# Swaps in a minibinder against a dinitrogenase cofactor biosynthesis domain protein

The target was a dinitrogenase iron-molybdenum cofactor biosynthesis domain-containing protein from Anaerolineaceae.

Target sequence: MKIAFPTQDGEKIYAHLGQARFFKVIEVQDGAVVNTEMREKEVHQHHDDEQEHPPHAHGGHHAHAMFDLLKDCQVLISGGMGTPAFERAREQGLEVILTGERSIEKALQAYLKGVLESDLRRVHAH

Starting minibinder: MLEEIRRELRELKREMRGYEYEFREEYSRAVRTGYFLIRTGEAEDAEIAIEVYRRFLRRLEEAGEPALIPAIRVIRRILRLLERIAA

Predicted complex (target, then binder):
């Protein structure tokens, strides 16, 4: 299974999905991590369309492109997201877990242990 | 007993073929919790796993699918092993 984490540095989960420049994708087989990679969001289309604006934080055109990067993933663990992004992830069949844990490693271990709980109050209408 | 749980997890994977997506949340949680316990061997982790596997068992029993009877039997064997570790 593949687990995605929005991040800027590969160590911390960013609270807002759309502001993350990367997804860290961790592949787990039979309880063991077998691969770790960083996936950058498409910069050229995003940069060209959004030069006048802050980083995209919510749905629409950017949510669609972002979730195409995760089409081989089963789980997304984030600090929060907008309502359109949450609905899009669910429509794609992603299990979405929203957590206050900022450490990717700690969140991964809690998830593997079976005790990482999702807090749906972290879905926002930004 | 941890190696026996590992063998039962492999059997569970075989018996869940064709049903992994339908029960994906419960199945995924059970599998990862089982491997976590195998890694740590701690009684507290076995207690967590017991709750996870009981929930999974209830979901399969409620489905009433005859093809899942072998998976149900594997889960019951896993629960007996977990209870011995947690004791």
């Amino acid at each position: 299974m593949k687990i995605a984490f929005p991040t800027q540095d590969g160590e911390k989960i960013y609270a807002h999905l759309g502001q993350a420049r990367f997804f860290k994708v961790i592949e787990v087989q039979d309880g063991a991590v077998v691969n770790t990679e960083m996936r950058e969001k498409e910069v050229h289309q995003h940069h060209d369309d959004e030069q006048e604006h802050p980083p995209h934080a919510h749905g629409g055109h950017h949510a669609h492109a972002m979730f195409d990067l995760l089409k081989d993933c089963q789980v997304l663990i984030s600090g929060g997201m907008g309502t359109p992004a949450f609905e899009r992830a669910r429509e794609q069949g992603l299990e979405v877990i929203l957590t206050g844990e900022r450490s990717i490693e700690k969140a991964l271990q809690a998830y593997l242990k079976g005790v990482l709980e999702s807090d749906l109050r972290r879905v926002h209408a930004h | 007993m941890l190696e026996e749980i590992r063998r039962e997890l492999r059997e569970l994977k075989r018996e869940m073929r064709g049903y992994e997506y339908e029960f994906r949340e419960e199945y995924s949680r059970a599998v990862r919790t089982g491997y976590f316990l195998i890694r740590t061997g701690e009684a507290e982790d076995a207690e967590i796993a017991i709750e996870v596997y009981r929930r999974f068992l209830r979901r399969l029993e409620e489905a009433g699918e005859p093809a899942l009877i072998p998976a149900i039997r594997v889960i019951r064997r896993i629960l007996r092993l977990l209870e011995r570790i947690a004791a």

Every structure and binding effect described here was computed, not measured.

## Step 1

The swaps K13R (helix 1), E25Q (helix 2) and A43R (helix 3) together ranked far lower than the starting design. The variant could not be placed reliably on the target. None of these binder residues had held a lasting contact, so the contacts did not explain the drop.

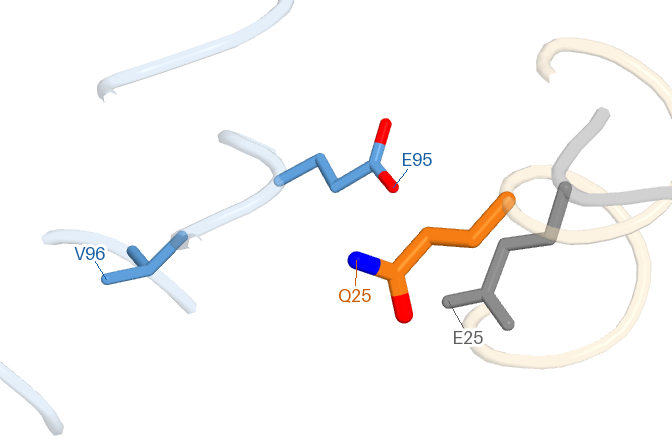
Binder swap E25Q near target E95 and V96, with the old side chain gray, the new one orange and target residues blue. The close-ups each come from a single predicted structure, whose polar contacts are dashed; the text goes by what most predictions agree on, which may be fewer bonds.

## Step 2

With K13R, Y35W (helix 2) and I69R (helix 4), predicted affinity was essentially unchanged. R13 formed a salt bridge to target D30 that the lysine had not held. W35 rested its larger ring against target D30 and G31, as the tyrosine had, while position 69 stayed out of contact. The starting design remained the best design so far.

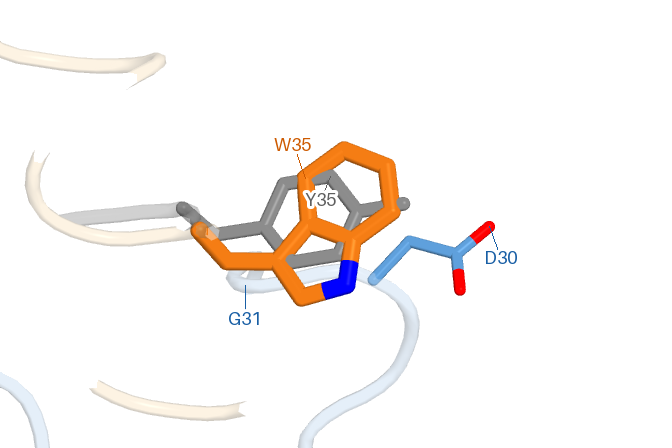
Binder swap Y35W beside target D30 and G31.

## Step 3

Combining R29N, R39I and D45N gave a far poorer predicted binder, with no dependable binding mode. On helix 2, R29 had hydrogen-bonded to the backbone of target G114 and paired with target E117, and R39 had hydrogen-bonded to target Q109. On helix 3, D45 had formed a salt bridge with target K113. Removing these charges plausibly undid the pairings, though no single swap could be blamed.

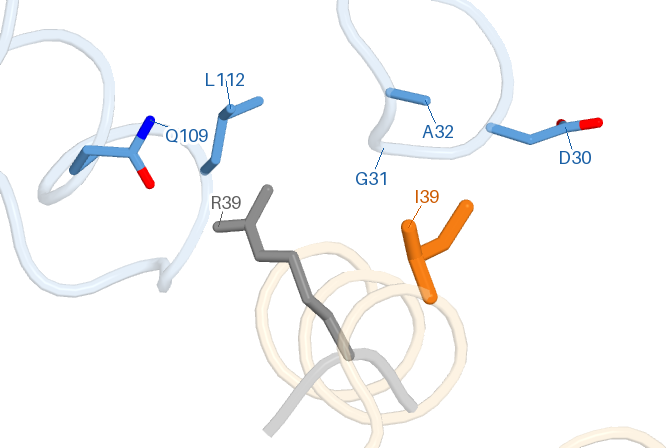
Binder swap R39I with target D30, G31, A32, Q109 and L112.

## Step 4

E25Q alone ranked far lower than the starting design, and its position on the target was uncertain. This swap could therefore have accounted for step 1 by itself. Glutamine keeps roughly the shape of glutamate without the charge, but E25 had no persistent target partner, so the contacts offered no reason for the effect.

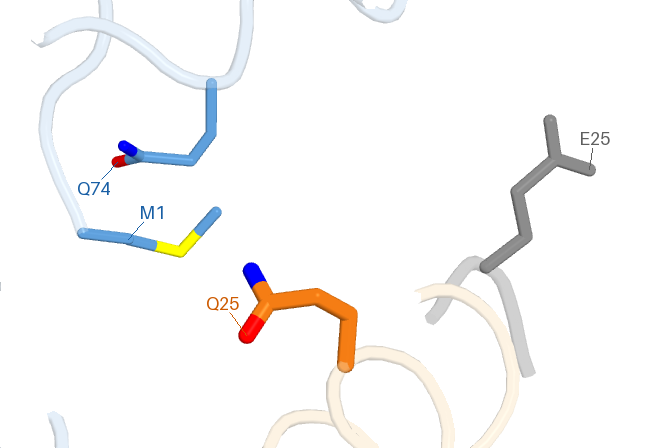
Binder swap E25Q, overlaid on the earlier design's pose, with target M1 and Q74.

## Step 5

The helix 2 swaps R32L, Y35A and F36K were predicted to bind far worse, and no trustworthy complex emerged. Binder R32 had hydrogen-bonded to target Y111, including its backbone, while lying against Y111 and L112. Binder Y35 had covered target D30 and G31, and binder F36 had leaned on target L112 and K113. Losing both rings and the arginine's hydrogen bonds probably stripped away too much of the interface.

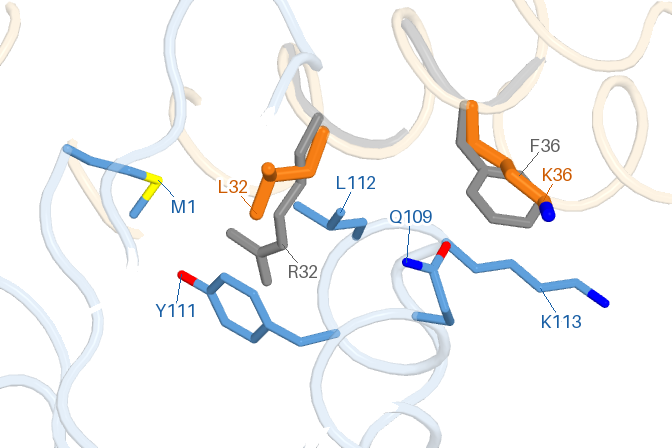
Binder swaps R32L and F36K, overlaid on the earlier design's pose, with target M1, Q109, Y111, L112 and K113.

## Step 6

Predicted affinity fell sharply with R32Y, Y35F and I48T, leaving the binding mode unresolved. Tyrosine may have been unable to reproduce the hydrogen bonds of R32 to target Y111. Position 35 lost only a hydroxyl, while threonine offered less nonpolar surface than I48, which had nestled against target K113 and V115 from helix 3. These effects could not be separated.

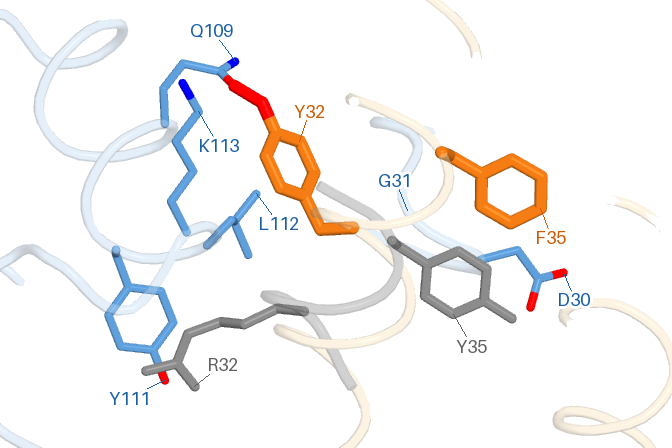
Binder swaps R32Y and Y35F with target D30, G31, Q109, Y111, L112 and K113.

## Step 7

A variant carrying S28F, R29Q and R39Y ranked far lower and could not be positioned with confidence. Binder S28, on helix 2, had only grazed target M1 and Y111, and phenylalanine may have been too bulky there. The other swaps removed the arginines that had reached target G114, E117 and Q109.

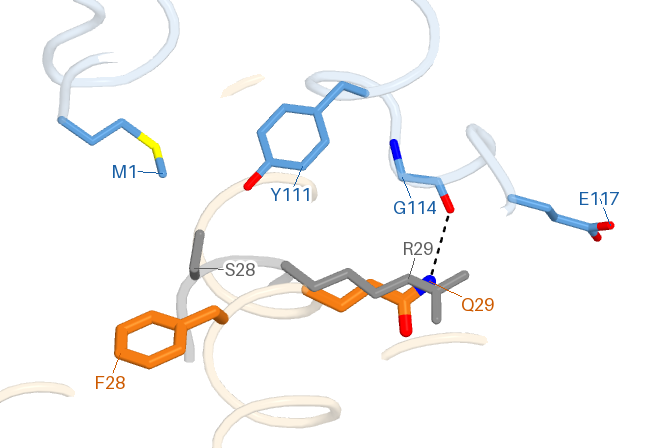
Binder swaps R29Q and S28F with target M1, Y111, G114 and E117.

## Step 8

On its own, R29D made a far poorer predicted binder, without a reliable docked structure. Aspartate cannot donate the side-chain hydrogen bond that arginine offered the backbone of target G114, and it would repel target E117. Together with the variants carrying asparagine and glutamine, this suggested a need for a long, positively charged donor.

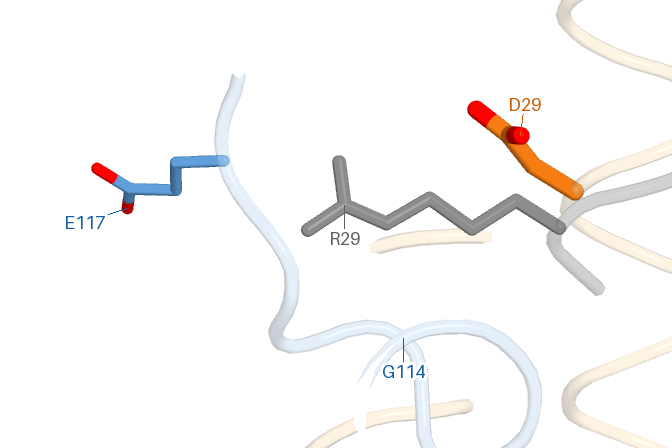
Binder swap R29D near target G114 and E117.

## Step 9

The single swap R39Y was predicted to bind far worse. The hydrogen bond to target Q109 gave way to a ring lying against target G31 and A32. Binder T33 gained contact with target K113, but binder Y35 lost its hold on target G31. The new ring may have competed with Y35 for that patch. The starting design was still the best design so far.

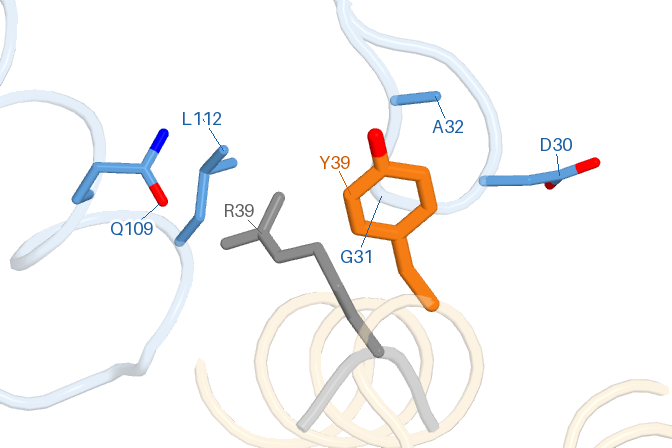
Binder swap R39Y with target D30, G31, A32, Q109 and L112.

## Step 10

With R6A, Y35W and D45S, predicted affinity rose. Position 6, on helix 1, made no lasting contact before or after, and W35 again covered target D30 and G31. S45 only brushed target K113, but binder E42, in a loop, and E44, on helix 3, took over the salt bridging to that lysine. Binder R29 lost its pairing with target E117.

The broader ring or the rearranged acidic partners may have helped, although Y35W had brought no net gain in the step 2 combination. All three swaps were carried forward in the best design so far.

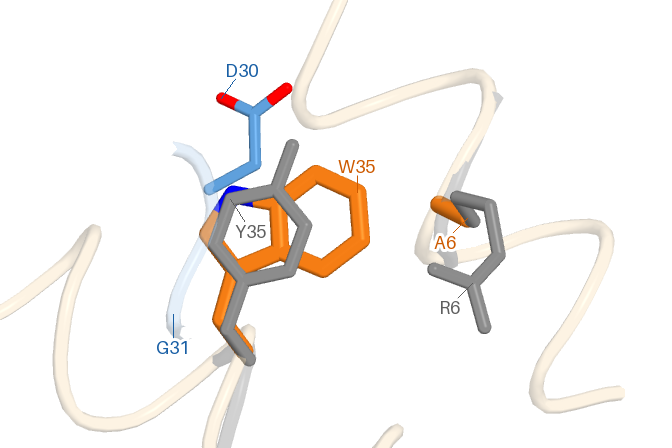
Binder swaps Y35W and R6A, shown with target D30 and G31.

## Step 11

S28V, W35Y and I48G ranked far lower than the step 10 design, with no convincing placement on the target. Tyrosine had been tolerated at position 35 in the starting design, which made the other swaps likelier causes. Glycine removed the side chain that had met target K113 and V115, and it tends to destabilize helices. Branched valine may also have fitted poorly near target M1 and Y111.

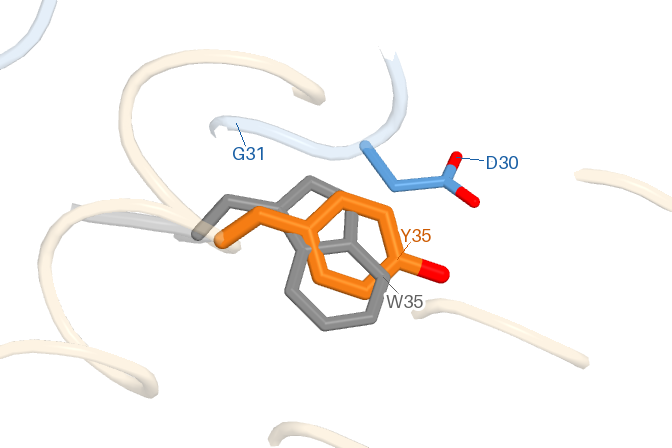
Binder swap W35Y beside target D30 and G31.

## Step 12

Y53H (helix 3), with I69R and I85V (helix 4), gave a better predicted binder. None of these positions held a sustained target contact before or after. Elsewhere, binder I48 lost touch with target V115, and binder E25 came close to the like-charged target E95. Neither change explained the gain, which may have arisen within the binder's own fold. This variant became the best design so far.

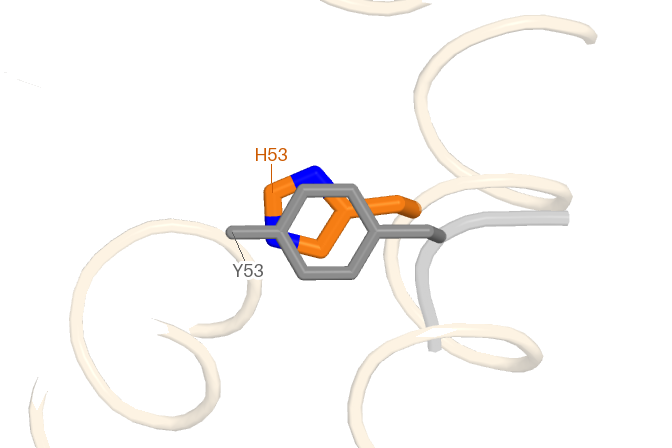
Binder swap Y53H, with no target residue near enough to draw.

## Step 13

V52A, on helix 3, ranked higher than the step 12 design. Neither valine nor alanine made a regular contact with the target, but the close approach of binder E25 to target E95 disappeared. The smaller, helix-favoring side chain may have let the helices settle in a way that eased this repulsion. The swap was kept.

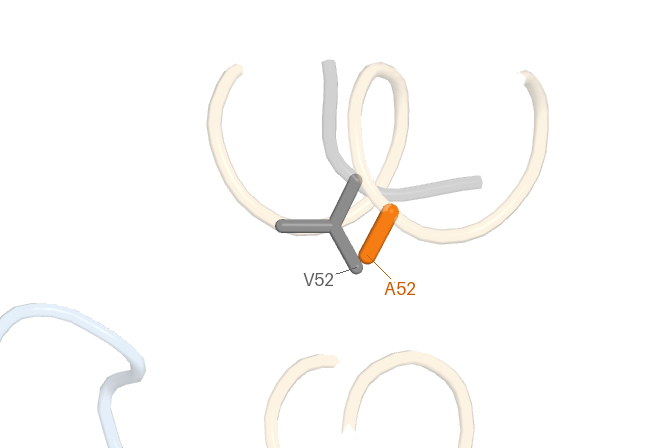
Binder swap V52A, with no target residue within drawing range.

## Step 14

Predicted affinity fell steeply with R10Q, K13A and F36L, and the complex was no longer well defined. In the best design so far, helix 1 faced target D30, with R10 just reaching it and K13 forming a salt bridge. The swaps removed those positive charges and shrank the side chain lying against target L112 and K113. Either loss could have mattered.

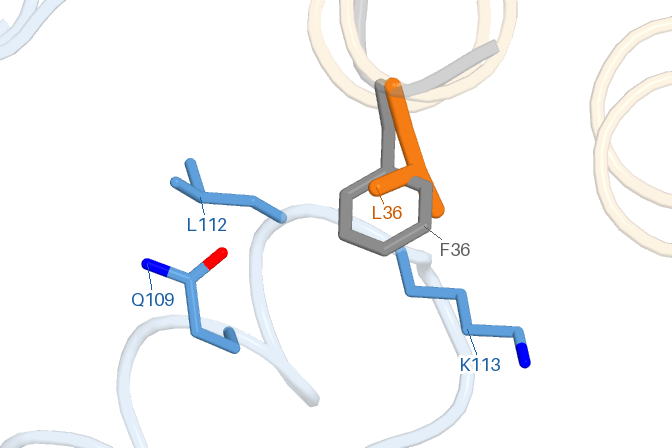
Binder swap F36L, overlaid on the earlier design's pose, with target Q109, L112 and K113.

## Step 15

R24Q, R32L and R39Q, all on helix 2, were predicted to bind worse. Binder R24 had skimmed target G93, whereas Q24 lay against target Q74 and hydrogen-bonded to its backbone. Binder R39 had by then only light contact with target G31 and Q109, and Q39 hydrogen-bonded to the G31 backbone. L32 fitted against target M1, Y111 and L112 but lacked the arginine's hydrogen bonds.

Binder S28 settled onto target M1, binder R29 lost its bond to target G114, and binder E25 pressed against target E95. The new contacts apparently did not offset the lost hydrogen bonds and renewed repulsion.

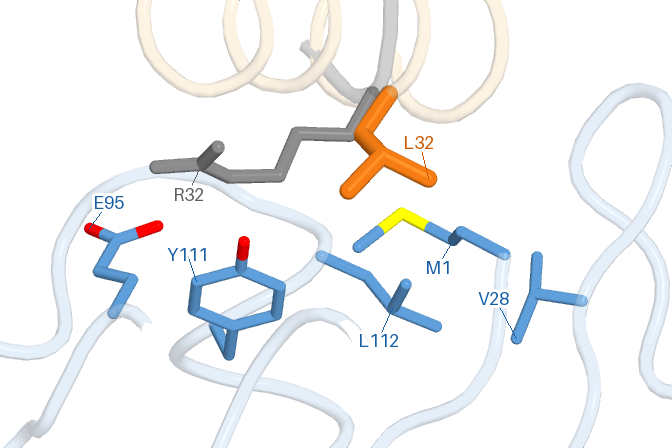
Binder swap R32L with target M1, V28, E95, Y111 and L112.

## Step 16

S28A, R32P and I48L ranked far lower than the step 13 design, and no credible binding mode was found. Proline was the likeliest cause, since it disrupts helices and cannot replace the hydrogen bonds to target Y111. The milder swaps, near target M1 and K113, were not tested separately.

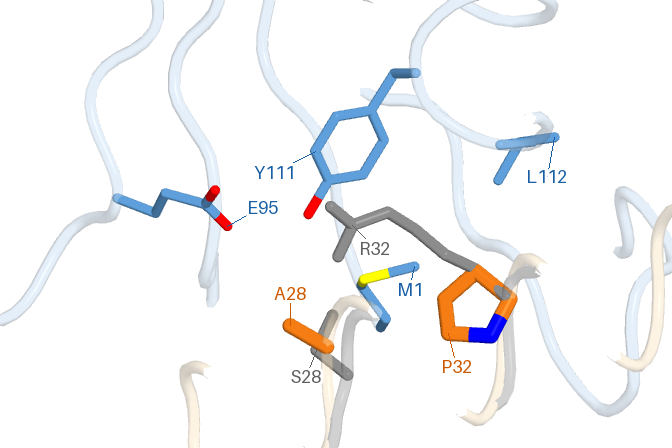
Binder swaps R32P and S28A, overlaid on the earlier design's pose, with target M1, E95, Y111 and L112.

## What the predictions favored

The step 13 design was the best overall, carrying R6A, Y35W, D45S, V52A, Y53H, I69R and I85V. It ranked far higher than the start and had a confidently predicted interface.

Final minibinder: MLEEIARELRELKREMRGYEYEFREEYSRAVRTGWFLIRTGEAESAEIAIEAHRRFLRRLEEAGEPALRPAIRVIRRILRLLERVAA

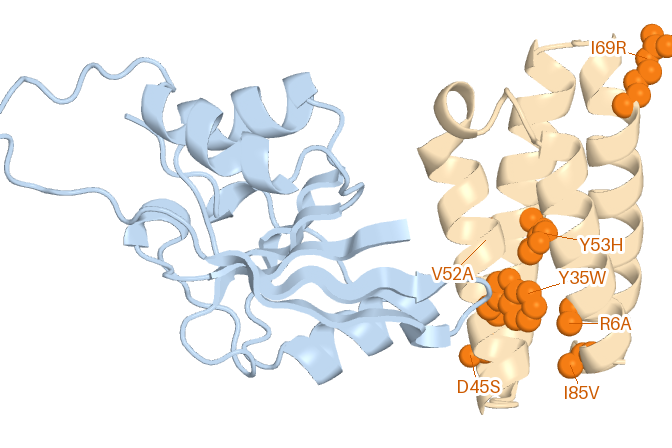
The final complex, with the target pale blue, the binder pale orange and side chains that differ from the start as orange spheres.

The predictions favored a binder whose helix 2 engaged target Y111 through G114. Arginines suited binder positions 29 and 32, hydrogen-bonding to the target's G114 backbone and Y111. Aromatic rings suited positions 35 and 36, with tryptophan over target D30 and G31 and phenylalanine against target L112 and K113. Around these, binder K13 paired with target D30, while acidic E42 and E44 and nonpolar I48 surrounded target K113. Away from the interface, alanine was preferred to valine at position 52.

The clearest swaps to avoid were R29D, R39Y and E25Q, each sharply unfavorable alone. Every variant that replaced binder R32, F36 or I48 also ranked lower, though always with other swaps present. The predictions thus favored keeping those side chains, and retaining binder E25 while probably holding it clear of target E95.